Client: The target is a DUF465 domain-containing protein from an Acidimicrobiia bacterium.

Target sequence: MGRREQQLLAINDRLAGISEDERLLAEELSFHRSLADDAARDAAVYDDPIERENAAMTAGDVRRAERRLGKLADKRQKLETKRARLLEKLV

Starting binder sequence: SSDLFRFVKIGLENVIEIARKRPEMKEEFAELFDKLEEAAEDEDIEELYERIKELTEKIQESNASERLKRRAKNLEELAKEALEEYEAQ

Computed backbone of the complex, before any changes:
């Protein structure tokens, strides 16, 4: 097996790992959004500093999960670009 | 599935942080919070469920808001589902 074929296999393994991480993180993000939606509704209805703090905390959790998912998407894009260049060189 | 356990950990963190905003719960529940966090870190769903039941019972008996009581009950139900899924494997 040549060096380029070994690189392609490694990229495919990394992409599969990223796909699984993306799936898990997308489910977590959906759950964070559910908590944040509930917290935002309670903060709008009740004049209670604890509800406002919970809304801020859960919104922050959503933003952090979104950033993590964006980083995985960036990693995927870079690997897909590298794979495409390697595949062109096997012609 | 690992998805349900992940949701339990997220929901647990939310309930603990809300409860900690009340000084009396922060102090009275401190040991229970430590046990909950250890069980979650160890990924011990059986212990985690037992401690969540204890947490929910304490919150239900407290002067906590109905919103916190609802969130604790929802967390307990989610933890029960995660345990049942684990036992089915």

Consultant: Every structure and outcome here is a computer prediction, with no laboratory measurement behind it.

Client: What happens with arginine in place of the binder's Glu17, in helix 1?

Consultant: It is predicted to strengthen binding and becomes the running best. Arg17 still rests against target Met57 and adds a salt bridge to Asp61. Pairing opposite charges probably helps, despite the target's nearby Arg64.

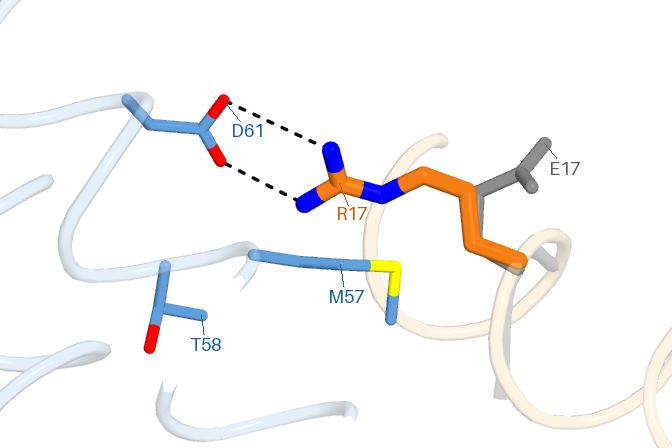
Arginine (orange) in place of Glu17 (gray), with target Met57, Thr58 and Asp61 (blue). Dashes in these pictures mark polar contacts in a single prediction; the text goes by what most predictions agree on, which may be fewer bonds.

Client: Keeping Arg17, what about glutamate in place of Phe7, in helix 1, and proline in place of Arg67, in helix 4?

Consultant: The variant scores about level with the running best, so neither change stays. Position 7 keeps target Phe31 but loses Glu27. Proline gives up arginine's salt bridges yet still lies against target Asp42, Tyr46 and Glu51.

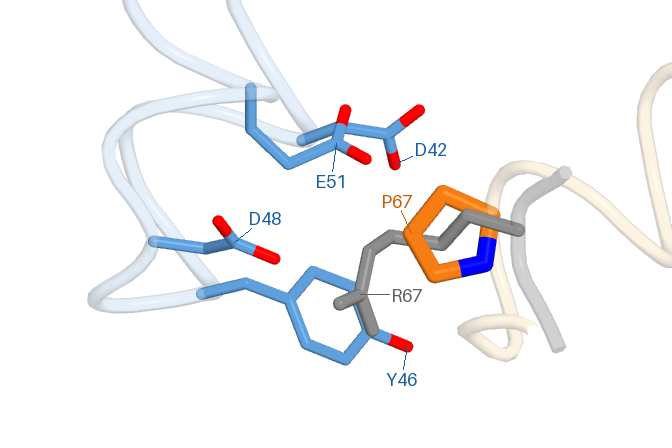
Proline in place of Arg67, with target Asp42, Tyr46, Asp48 and Glu51.

Client: And tyrosine in place of Phe7, with histidine in place of Arg67?

Consultant: The modelled interaction gets much weaker. Tyr7 adds a hydrogen bond to target Glu27. His67 hydrogen-bonds to target Glu51 but loses Tyr46 and the salt bridges. Either change could be responsible.

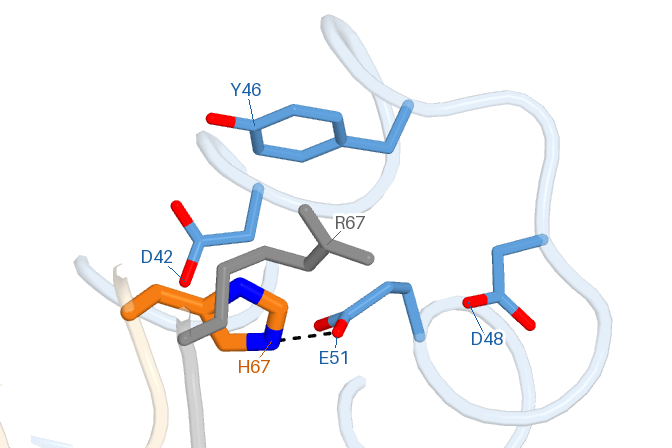
Histidine in place of Arg67, with target Asp42, Tyr46, Asp48 and Glu51.

Client: Methionine in place of Phe7 and serine in place of Ile10, a helical turn apart?

Consultant: This is far less likely to bind, by the model, and has no reliable placement. Ile10 lay against target Glu28, Phe31 and His32. Small, polar serine may leave that patch uncovered, though methionine could contribute too.

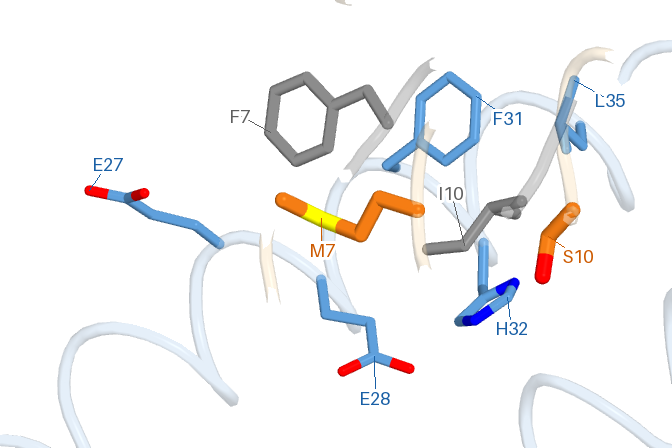
Methionine and serine in place of Phe7 and Ile10, with target Glu27, Glu28, Phe31 and His32.

Client: Tyrosine in place of Ile10, with leucine in place of Arg67?

Consultant: That scores far below the running best, and its docking is uncertain. Tyrosine may crowd isoleucine's site, while leucine brings a greasy side chain to an acidic target patch.

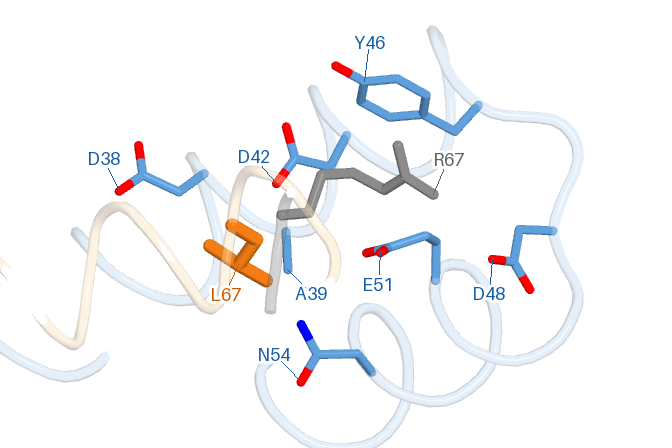
Leucine in place of Arg67, with target residues including Asp42, Tyr46, Asp48 and Glu51.

Client: What if leucine in place of Arg67 comes with lysine in place of Arg22, in a loop?

Consultant: The pair is predicted to weaken binding greatly. Lys22 settles against target Ile50, which arginine only grazed. Leu67 loses the salt bridges, but so did proline, which touched the same target residues, so the contacts don't explain the drop.

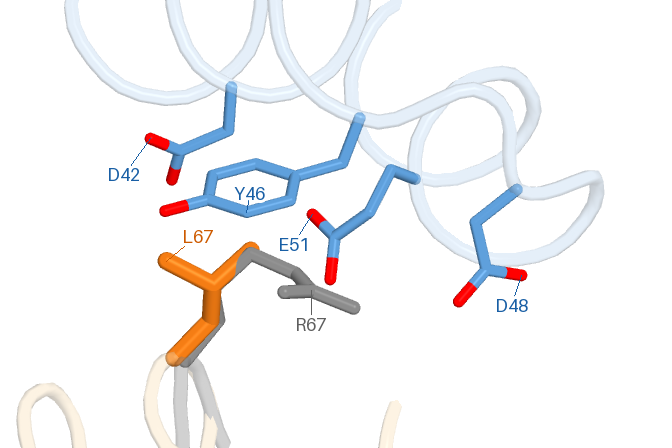
Leucine in place of Arg67, with target Asp42, Tyr46, Asp48 and Glu51.

Client: Leucine in place of Asp3, in helix 1, with proline in place of Arg67?

Consultant: The modelled interaction gets stronger, making this the running best. Asp3 sat near the like charge of target Glu27, whereas Leu3 nestles against that residue. Pro67 again meets target Asp42, Tyr46 and Glu51. Relieving repulsion plausibly helps, although neither change appears alone.

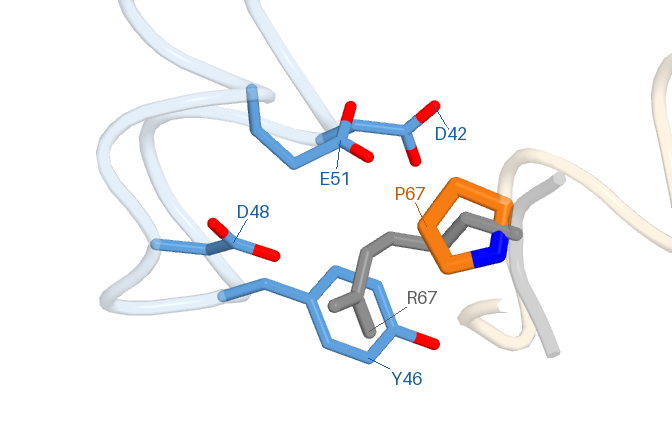
Proline in place of Arg67, with target Asp42, Tyr46, Asp48 and Glu51.

Client: Carrying Leu3, Arg17 and Pro67 forward, what about glutamate in place of Lys21, in helix 1?

Consultant: Predicted binding is about the same, so Lys21 stays. Glutamate still touches target Ile50 but trades a salt bridge with Glu53 for a like-charge encounter, suggesting that bridge matters little.

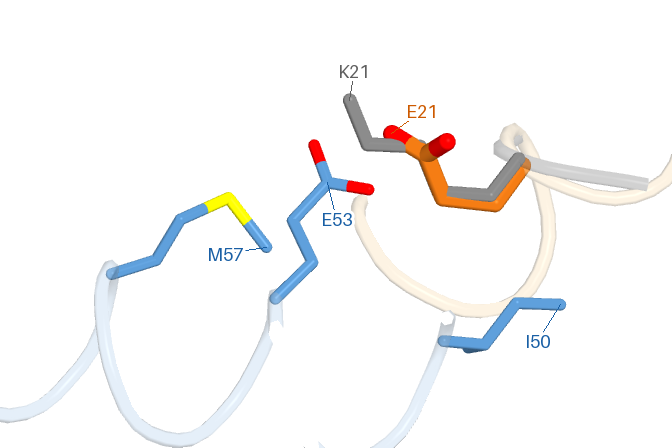
Glutamate in place of Lys21, with target Ile50, Glu53 and Met57.

Client: Asparagine in place of Phe7, with methionine in place of Arg22?

Consultant: This is less likely to bind, by the model. Asn7 keeps target Phe31 but loses Glu27, and Met22 makes no lasting contact. Binder Arg71 also loses its bridge to target Glu51. The two changes' effects can't be separated.

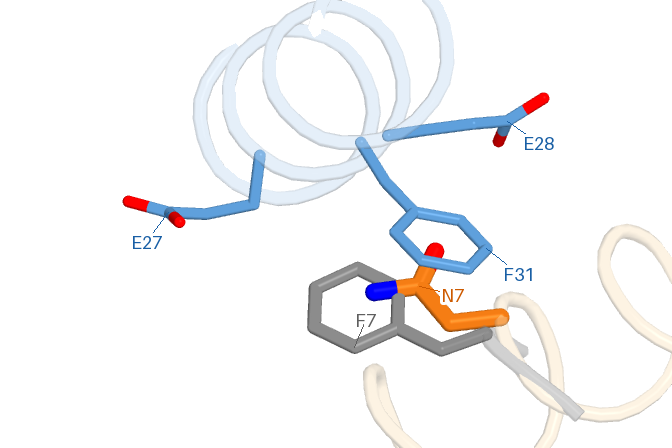
Asparagine in place of Phe7, with target Glu27, Glu28 and Phe31.

Client: Arginine in place of Lys21, with asparagine in place of the loop's Ser65?

Consultant: The variant scores much like the running best and is set aside. Arg21 preserves the bridge to target Glu53, and Asn65 adds a hydrogen bond to target Glu51 without evident benefit.

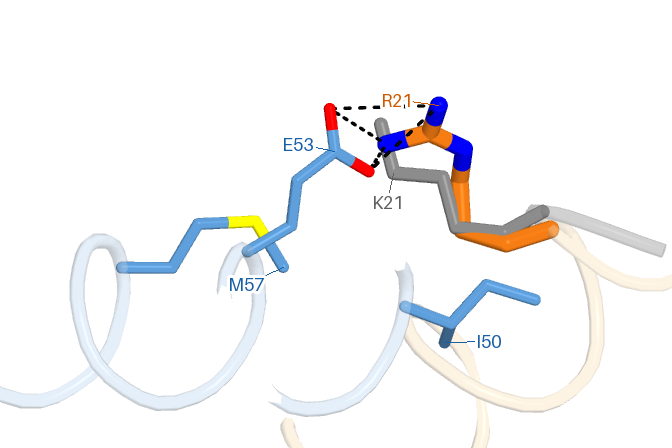
Arginine in place of Lys21, with target Ile50, Glu53 and Met57.

Client: Valine in place of both Arg6, in helix 1, and Leu78, in helix 4?

Consultant: The modelled interaction holds steady, and neither is kept. Val6 still touches target Glu28 but loses the salt bridge and Leu24, while Val78 falls short of target Phe31. Those lost contacts appear dispensable.

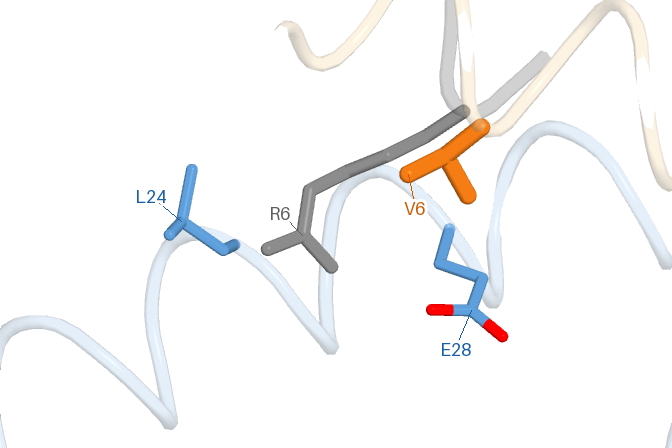
Valine in place of Arg6, with target Leu24 and Glu28.

Client: Tyrosine in place of Arg17, with glutamate in place of Pro67?

Consultant: That is predicted to weaken binding sharply, leaving no trustworthy arrangement. Tyrosine cannot form the salt bridge to target Asp61, and glutamate would face the acidic target residues Asp42 and Glu51. Both could hurt.

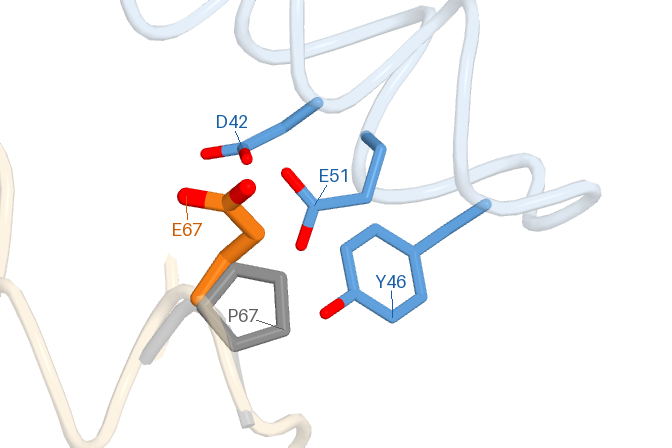
Glutamate in place of Pro67, overlaid on the earlier pose, with target Asp42, Tyr46 and Glu51.

Client: Alanine in place of Arg6, alone?

Consultant: It is about as likely to bind, by the model, so Arg6 stays. Alanine only brushes target Glu28, again suggesting that this salt bridge adds little.

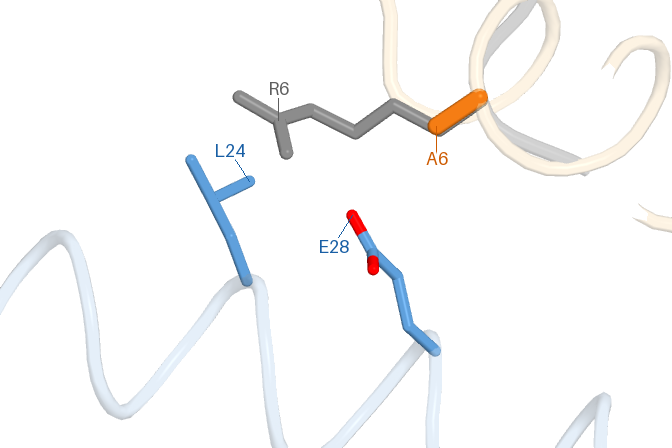
Alanine in place of Arg6, with target Leu24 and Glu28.

Client: Isoleucine in place of Phe7?

Consultant: It scores about even, and Phe7 remains. Isoleucine keeps target Phe31 and exchanges Glu27 for Glu28, so a nonpolar side chain without a ring seems sufficient.

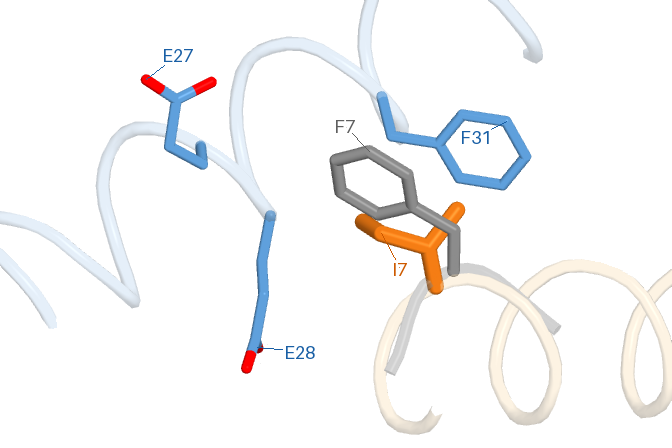
Isoleucine in place of Phe7, with target Glu27, Glu28 and Phe31.

Client: Lysine in place of Ile10?

Consultant: The modelled interaction gets weaker. Lysine keeps isoleucine's neighbours, even adding a salt bridge to target Glu28 and a hydrogen bond to His32. However, it approaches target Arg68. That repulsion, or the cost of partly burying a charge, may outweigh the new bonds.

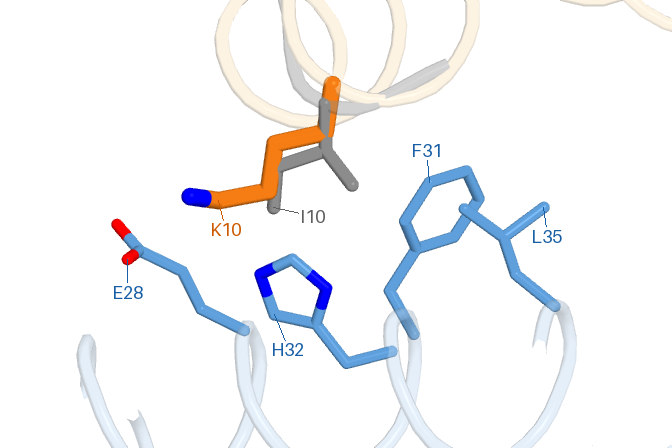
Lysine in place of Ile10, with target Glu28, Phe31, His32 and Leu35.

Client: Alanine in place of Tyr86, in helix 4?

Consultant: Predicted binding is essentially unchanged, and the change is dropped. Neither side chain consistently reaches the target, which probably explains why.

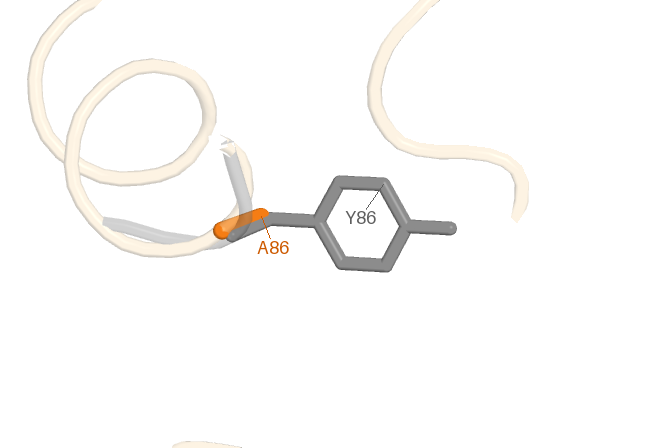
Alanine in place of Tyr86, with no target residue close enough to draw.

Client: Leucine in place of Met25 and glutamate in place of Asp34, both in helix 2?

Consultant: The variant scores on a par with the running best, which stands. Both changes are conservative, and neither position steadily touches the target before or after.

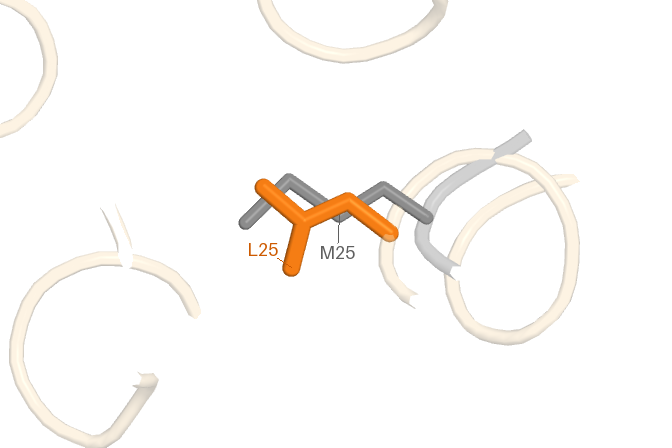
Leucine in place of Met25, with no target residue close enough to draw.

Client: Valine in place of Lys21?

Consultant: The modelled interaction is about as strong, so lysine stays. Valine keeps target Ile50 and loses Glu53, further evidence that this bridge is optional.

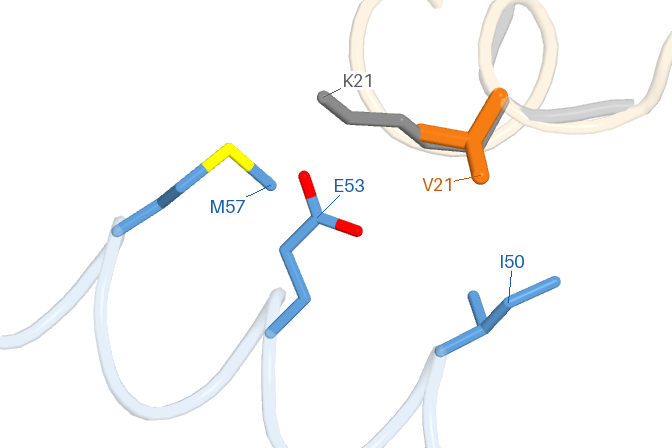
Valine in place of Lys21, with target Ile50, Glu53 and Met57.

Client: Which design ranks highest overall?

Consultant: The one with leucine in place of Asp3, arginine in place of Glu17 and proline in place of Arg67. It scores far above the start, with a confidently predicted interface.

Its sequence: SSLLFRFVKIGLENVIRIARKRPEMKEEFAELFDKLEEAAEDEDIEELYERIKELTEKIQESNASEPLKRRAKNLEELAKEALEEYEAQ

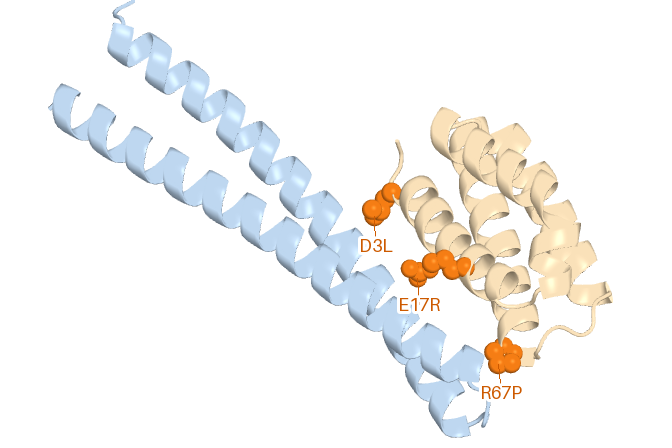
The whole complex, target pale blue and binder pale orange, with side chains that differ from the start as orange spheres.

Client: What does this target want from a binder?

Consultant: The predictions favor binder helices 1 and 4 covering the target's nonpolar patches while suiting the acids around them. In helix 1, that means nonpolar Ile10 against target Phe31 and His32, phenylalanine or isoleucine at 7, and positive Arg17 beside target Asp61. Uncharged Leu3 and compact Pro67 are favored as a pair. Binder Asn14 and Ile18 meet target Asn54, and binder Arg70 and Arg71 bridge to target Asp42, though no variant tests these positions.

Binder positions 6, 21 and 78 appear tolerant, so not every contact counts. The predictions disfavor lysine at 10 and glutamate at 17. Serine or tyrosine at 10, tyrosine at 17, and leucine, histidine or glutamate at 67 also look risky, although each appears only alongside another change.